Nanobody mutations against a YafQ family toxin

The starting design is a 112-residue nanobody set against the helices and an early strand of its target, a type II toxin-antitoxin system YafQ family toxin from a Synergistaceae bacterium. All structures and binding effects described here are computed, and none has been measured.

Target sequence: MRSVRQTRQTAAFKRDFKREIKRASRHILKERLWGVVAALTMGSPLDPSYRDHPLGGNWRGHRECHIAPDLLLLYYLSEDALTLVRLGSHAELFGL

Starting nanobody: EVQLVESGGGLVQAGGSLRLSCVASGIGANLDNMAWYRQPPGNERDWVATIYDDYSFYADSVKGRFTVSRDNAKNTLYLQMNSLEPEDTATYYCWDLDKAIWGQGTLVTVSS

Here is the predicted structure of the unmutated complex.
Amino acid sequence: MRSVRQTRQTAAFKRDFKREIKRASRHILKERLWGVVAALTMGSPLDPSYRDHPLGGNWRGHRECHIAPDLLLLYYLSEDALTLVRLGSHAELFGL
Amino acid sequence: EVQLVESGGGLVQAGGSLRLSCVASGIGANLDNMAWYRQPPGNERDWVATIYDDYSFYADSVKGRFTVSRDNAKNTLYLQMNSLEPEDTATYYCWDLDKAIWGQGTLVTVSS
């Protein structure tokens, strides 16, 4: 079996998840989030539609992917761990 | 050290049902963030279902047919599988998301 990453979560991610699961887009979150997390923990490629890419600036070393057009998962990936950092709209995560 | 042991697999006819169990043991064992994966013969492991706190999530291929649940008093995670199809044939693994620990797997064979 290939080495599989440990999954970690920030306190902010936990709060973000509780907020997002109660919103109108919760069905998209329920449909896609944990499949994306599974792929990331196993090192499997994501479908290009998730637009997975690295971040710069204050988020250097972090990545984001699009669970939905305006529902972003921010994460940090190391060899042995996947850290779920934030979940939310662009405005919520980057402060419009 | 936490260990996970799956059971409940076997041979079943298409359209049938099985319930898988995953017992967690050891210091620090809990079932807050757990998942089921499956590995069909000759293929990579695929995600099946996740239970995260009080929420359950399912792959499209199993929605409406499979139900994940847990009994914290028994430290046991369950996967109820209904309306089984030959494509559901696989070794099923439980996975602790936080600790990155797999069980040893239980084989489910669905005959047509």

Residues are numbered sequentially along each chain, without an antibody numbering scheme. The binder's CDR2 residues T50, Y52, Y55 and F57 cover a largely hydrophobic patch formed by the target's F17, I21 and W34. CDR3 runs beside the target's strand at Q6 and T7, while framework residues, including W47 and W102, lie against the target's W34 to M42 stretch and its N-terminal end. Each step mutates the binder in the current lead, the best design so far, and is compared with it.

Step 1 is T50Y, at a CDR2 threonine that rests against the target's W34. Predicted binding is much weaker. The model finds no reliable pose, probably because a tyrosine ring needs more room than this site offers.

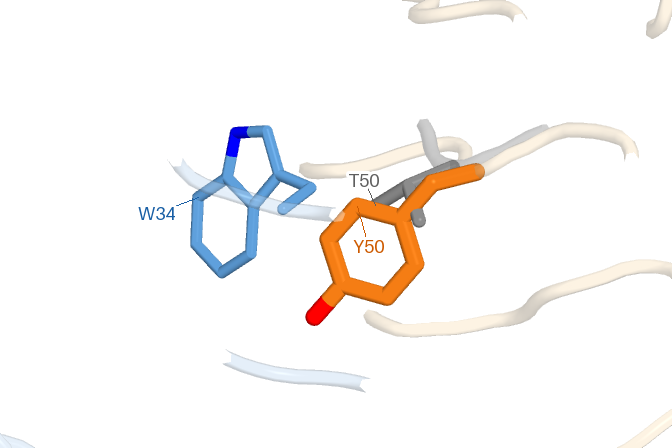
T50Y beside the target's W34, with the old side chain gray, the new one orange and target residues blue. Dashes in these pictures mark polar contacts in a single prediction; the discussion ignores those that don't recur across predictions.

Step 2, W95Y, replaces a CDR3 tryptophan that lies against the target's V4. The variant is predicted to bind better and becomes the current lead. Y95 contacts the target's Q6 and T7 and hydrogen bonds to the T7 backbone, and the binder's A100 gains a backbone hydrogen bond to Q6. A smaller ring with a polar tip may let CDR3 settle closer to the strand.

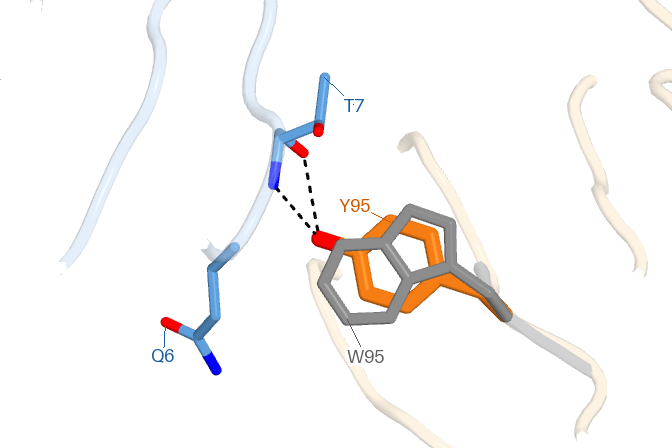
W95Y with the target's Q6 and T7, the old binder laid onto the new pose.

Step 3 makes Y55P in CDR2, where the tyrosine covers the target's F17, I21 and K30. By the model, this variant is far less likely to bind. No dependable pose emerges. Proline restricts the backbone and removes its amide hydrogen, which could distort the loop.

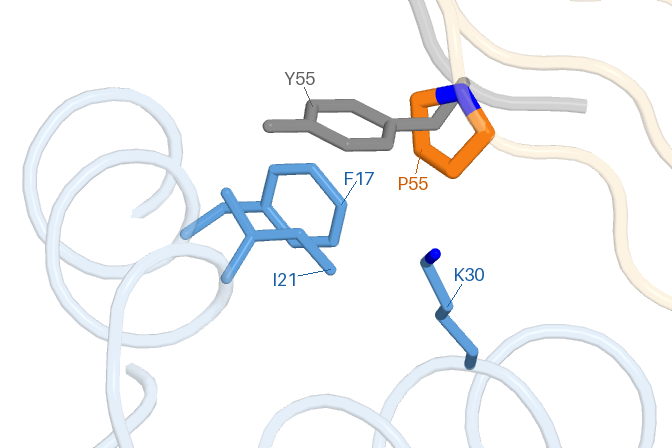
Y55P with the target's F17, I21 and K30.

In step 4, F57I changes the CDR2 phenylalanine that sits among the target's F17, K30 and W34. It is predicted to bind much worse. The complex has no convincing arrangement, suggesting that a branched aliphatic side chain cannot replace a flat ring between these aromatics.

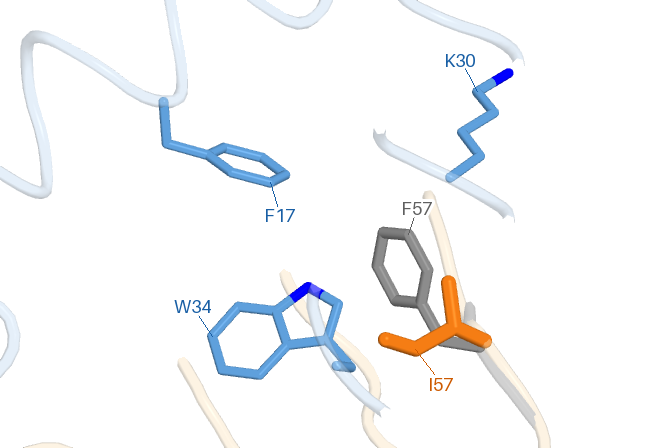
F57I laid onto the earlier design's pose, with the target's F17, K30 and W34.

Step 5 combines Y52L and Y55F. The binder's Y52 hydrogen bonds to the target's Q9 and packs against Q9, F17 and W34, while Y55 meets F17, I21 and K30. Predicted binding weakens sharply. L52 keeps the target's F17 and W34 but loses Q9, F55 loses K30, and the binder's D98 also gives up a hydrogen bond to Q9. Losing the Q9 contacts is a plausible cause, though the two mutations cannot be separated.

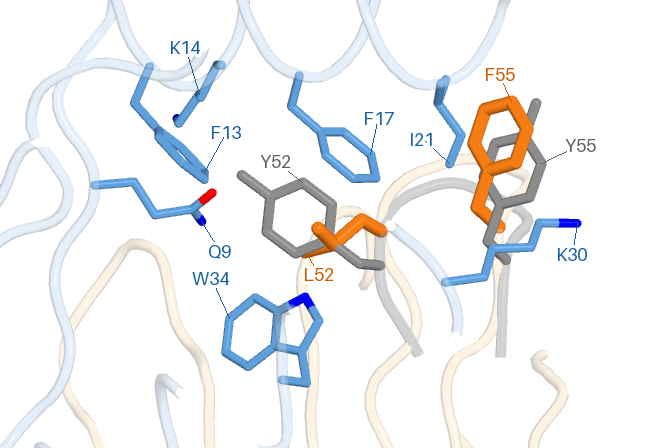
Y52L and Y55F with target residues including Q9, F17, I21, K30 and W34.

Step 6 tries F57L, again at the ring touching the target's F17, K30 and W34. The model makes binding far less likely. Like isoleucine, leucine yields no trustworthy pose, so hydrophobicity alone seems insufficient here.

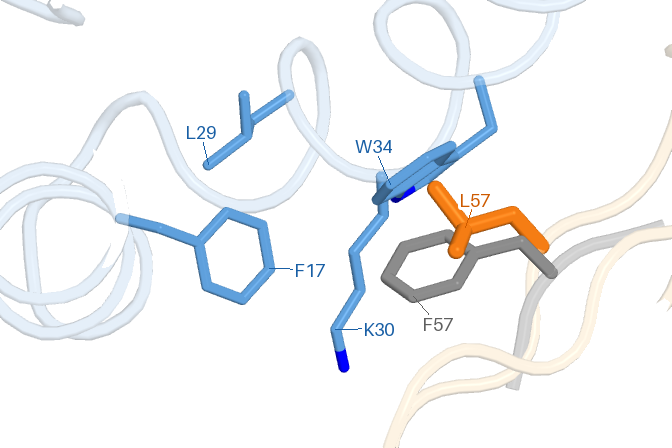
F57L with the target's F17, L29, K30 and W34.

Step 7, Y95F, removes the hydroxyl from the tyrosine that contacts the target's Q6 and T7 and bonds to the T7 backbone. Predicted binding is weaker. F95 holds no consistent target contact, and the binder's A100 loses its bond to Q6. The hydroxyl appears to help position CDR3 in this design.

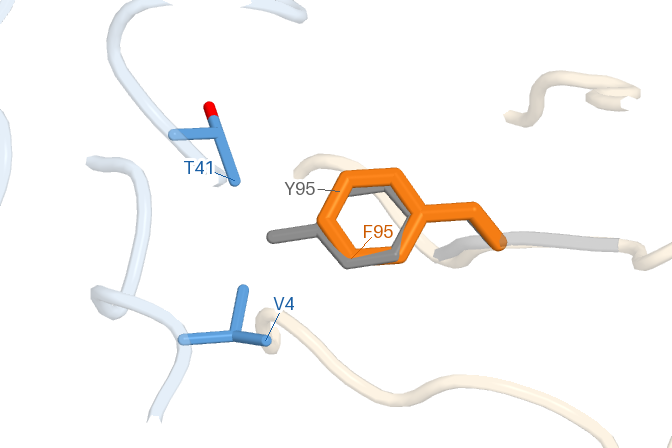
Y95F with the target's V4 and T41, the old binder laid onto the new pose.

Step 8 is Y52E, replacing the tyrosine that links the target's Q9, F17 and W34. The variant is predicted to bind far worse. The model cannot place it with confidence, perhaps because glutamate removes the ring and puts a charge against aromatic side chains.

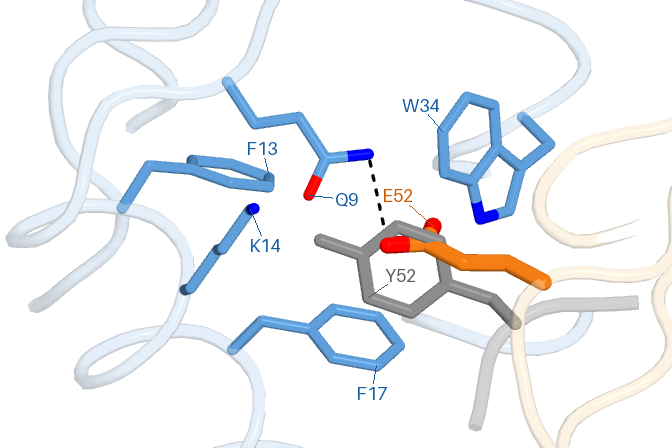
Y52E with the target's Q9, F13, K14, F17 and W34.

Step 9 pairs Y52I with F57Y. Both original rings touch the target's F17 and W34, with Y52 also reaching Q9 and F57 reaching K30. Binding is much less likely, by the model. No reliable pose is found. Losing the ring and hydroxyl at 52 could account for this, so the effect of tyrosine at 57 remains open.

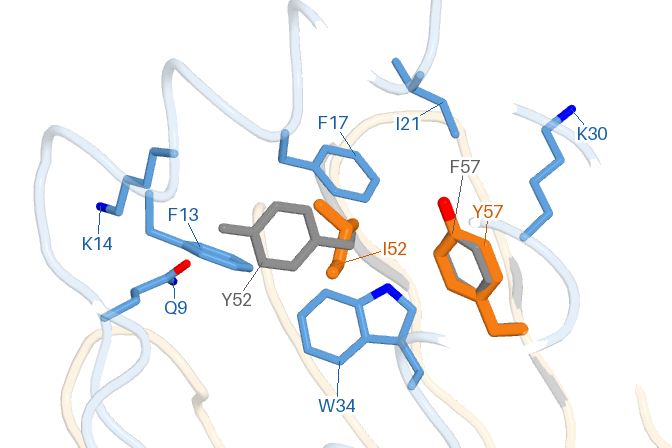
Y52I and F57Y laid onto the earlier design's pose, with target residues including Q9, F17, K30 and W34.

Step 10 brings together Y55V and D98E. The binder's Y55 lies on the target's F17, I21 and K30, and D98 in CDR3 hydrogen bonds to the target's Q9 and forms a salt bridge with K14. Predicted binding is stronger, and the current lead now carries both mutations along with W95Y. V55 keeps the tyrosine's partners, and E98 keeps the Q9 bond without the salt bridge. The binder's T50 gains a hydrogen bond to the target's W34 and its D53 comes to rest on F17, although Y95 lets go of T7. A compact valine may let CDR2 seat more closely, but neither mutation can be credited alone.

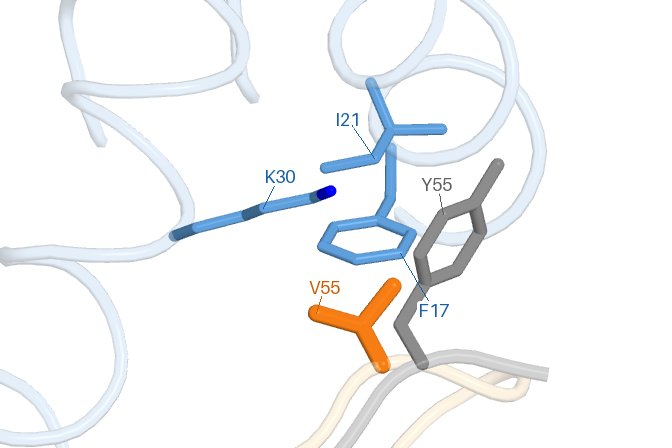
Y55V with the target's F17, I21 and K30.

Step 11 makes Y52R, where the tyrosine now touches the target's F13 as well as Q9, F17 and W34. It is predicted to bind much worse. Arginine gives no credible pose, and with the glutamate result this suggests that the aromatic patch accepts neither charge.

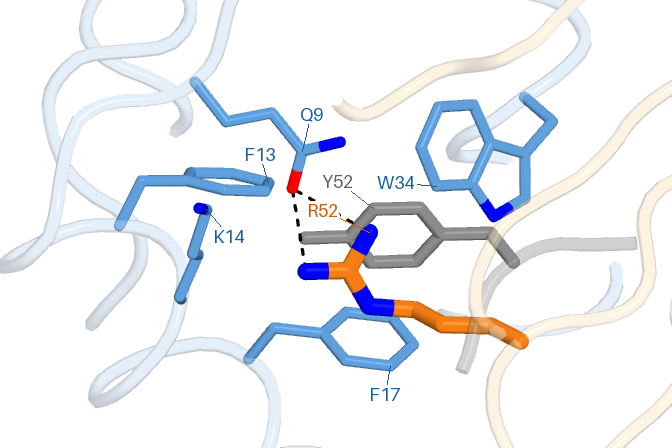
Y52R with the target's Q9, F13, K14, F17 and W34.

Step 12, T50L, replaces the threonine that now both packs against and hydrogen bonds to the target's W34. Predicted binding is far weaker. L50 still touches W34 but cannot make the bond. The binder's D53 loses a salt bridge to the target's K18, and V55 leaves F17 and I21, as though the extra bulk displaces CDR2.

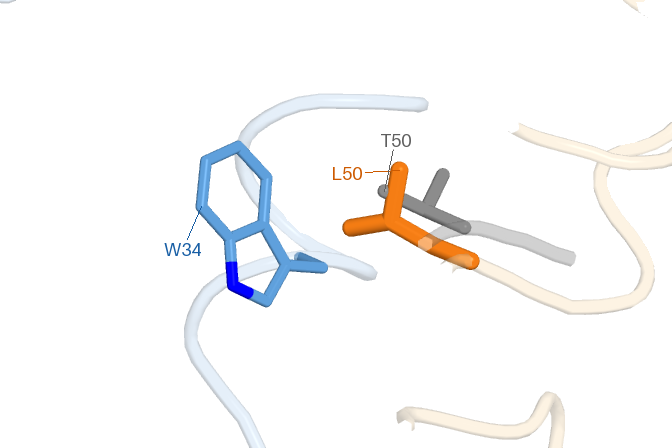
T50L beside the target's W34.

Step 13 puts T50I at the same contact with the target's W34. The model finds this variant much less likely to bind. I50 keeps the packing without the hydrogen bond, and the binder's W102 loses the target's V4. Isoleucine branches as threonine does, so the missing hydroxyl or the added size is the likely problem.

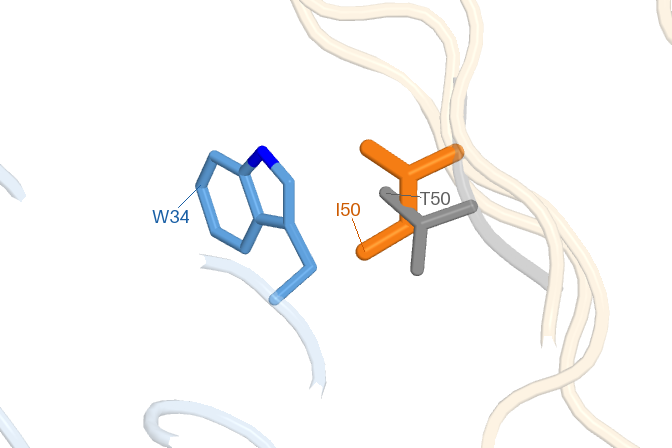
T50I beside the target's W34.

In step 14, D53G removes a CDR2 side chain that leans on the target's F17 and pairs with K18. The variant is predicted to bind worse. Glycine makes no lasting target contact, and the binder's E98 loses its bond to the target's Q9, though Y95 regains the T7 backbone. The lost charge pair and a more flexible loop may both contribute.

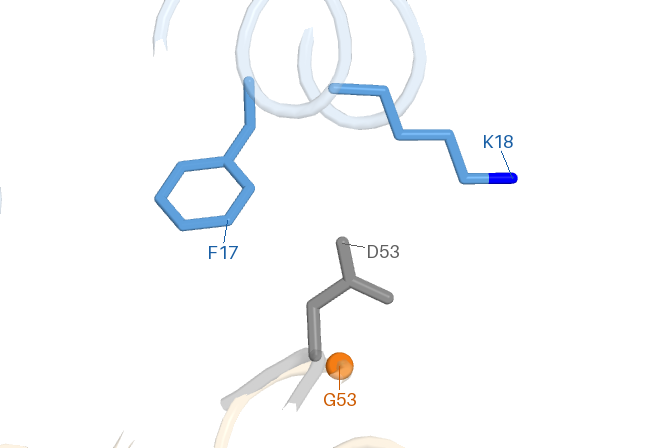
D53G with the target's F17 and K18.

Step 15 combines Y52H and Y95E. The binder's Y52 bonds to the target's Q9 and meets F13, F17 and W34, whereas Y95 now only grazes the target's R5 and Q6. Predicted binding is much weaker. H52 keeps the Q9 bond but loses F13, and E95 bonds to the target's T7 backbone. The binder's T50 and E98 lose their hydrogen bonds to W34 and Q9. A smaller ring may support the neighboring contacts less well, but either mutation could be responsible.

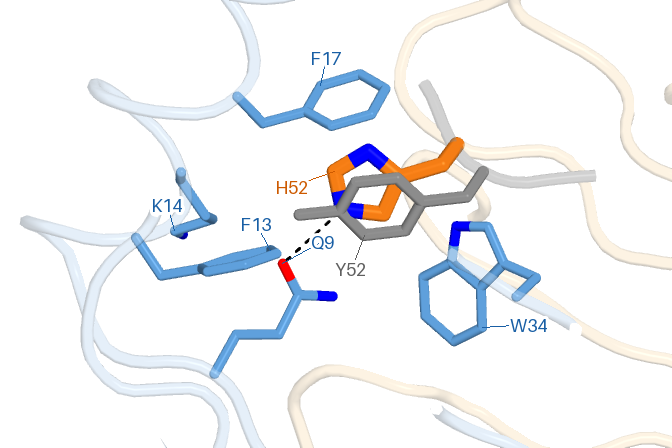
Y52H with the target's Q9, F13, K14, F17 and W34.

Step 16 is T50R, at the threonine bonded to the target's W34. Binding becomes far less likely, by the model. No dependable pose appears. Arginine can donate hydrogen bonds, but it is probably too long and too charged for this space.

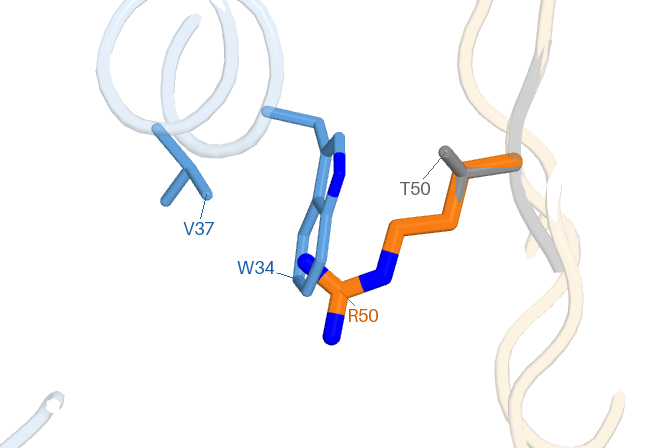
T50R laid onto the earlier design's pose, with the target's W34 and V37.

Step 17 joins T50M and Y52F, removing the hydroxyls that bond to the target's W34 and Q9, respectively. The pair is predicted to bind much worse. M50 still touches W34 and F52 keeps all the tyrosine's packing, but both hydrogen bonds vanish, and the binder's D53 leaves the target's F17 and K18. Packing alone seems inadequate, although the other results at 50 mean that T50M could explain the drop by itself.

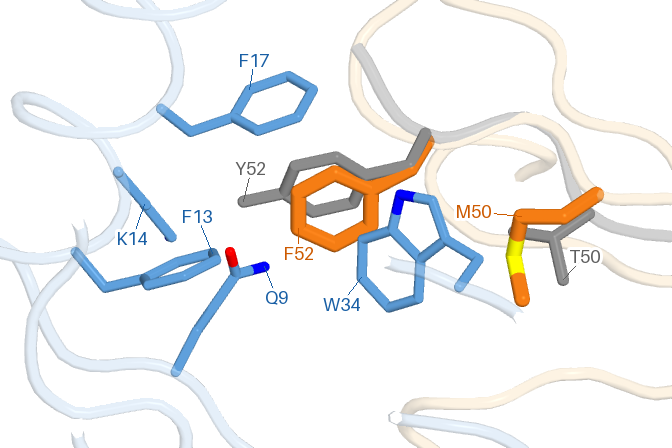
Y52F and T50M with the target's Q9, F13, K14, F17 and W34.

Step 18, Y52M, swaps the tyrosine spanning the target's Q9, F13, F17 and W34 for a flexible hydrophobic chain. Predicted binding is far weaker. M52 retains only F17 and W34, while the binder's D53 loses the target's F17 and K18 and its E98 loses Q9. The tyrosine seems to organize its neighbors as well as making contacts of its own.

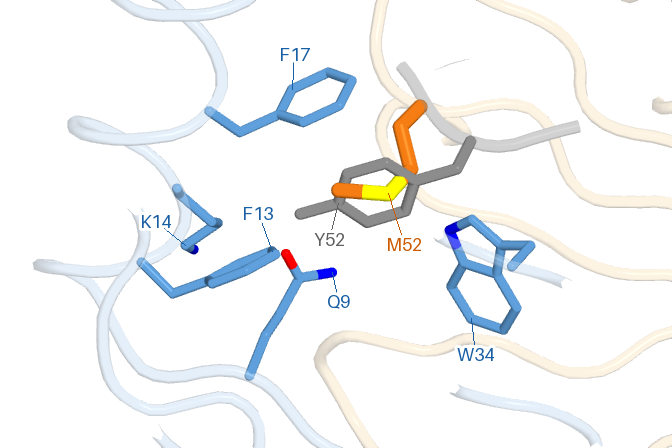
Y52M with the target's Q9, F13, K14, F17 and W34.

Step 19 makes L97N in CDR3, where the leucine packs against the target's W34. The variant is predicted to bind better and becomes the current lead. N97 forms a backbone-to-backbone hydrogen bond with the target's T7, and the binder's N33 in CDR1 comes into contact with W34. Leucine made the same backbone bond in the starting design, so any help from asparagine is probably indirect, through the way the loop sits.

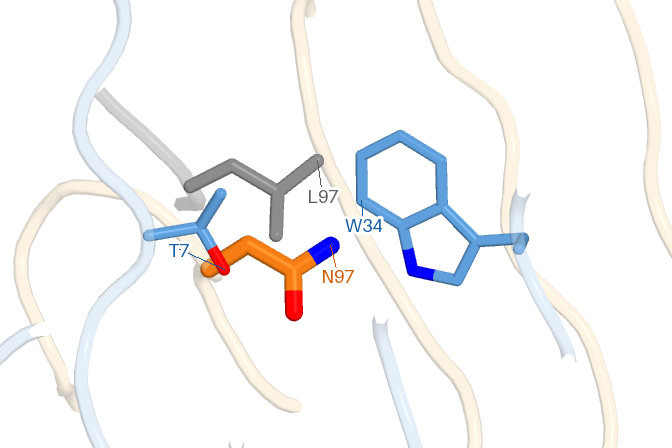
L97N with the target's T7 and W34.

The best design overall carries Y55V, W95Y, L97N and D98E. It is predicted to bind far better than the starting design, and the model is confident in its interface.

Final nanobody: EVQLVESGGGLVQAGGSLRLSCVASGIGANLDNMAWYRQPPGNERDWVATIYDDVSFYADSVKGRFTVSRDNAKNTLYLQMNSLEPEDTATYYCYDNEKAIWGQGTLVTVSS

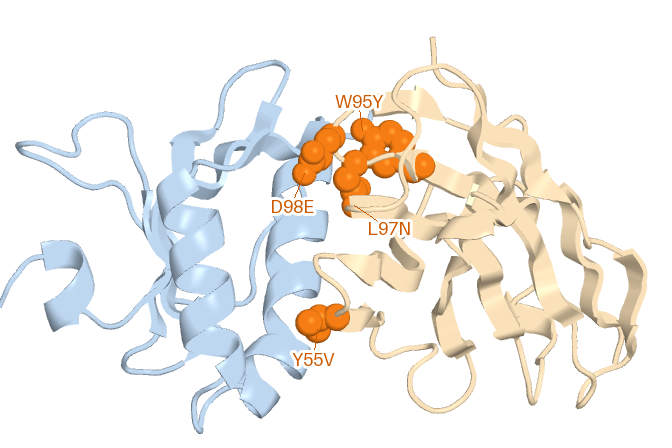
The final complex, with the target pale blue, the binder pale orange and side chains that differ from the start as orange spheres.

The predictions favor a binder whose CDR2 fits closely around the target's F17 and W34, supported by its own W47. Position 50 favors a small threonine able to hydrogen bond to W34. Position 52 favors tyrosine, with its ring against the target's F13, F17 and W34 and a hydrogen bond to Q9, and position 57 favors phenylalanine. Aspartate at 53 pairs with the target's K18, and a compact valine suffices at 55, at least alongside E98.

In CDR3, the predictions favor polar contacts along the target's V4 to Q9 stretch: tyrosine at 95, which ends up bonded to the V4 backbone, asparagine at 97 with its backbone paired to T7, and an acidic residue at 98 reaching Q9. They argue against larger side chains at 50, charged or aliphatic ones at 52, branched aliphatic ones at 57, glycine at 53, proline at 55 and phenylalanine at 95.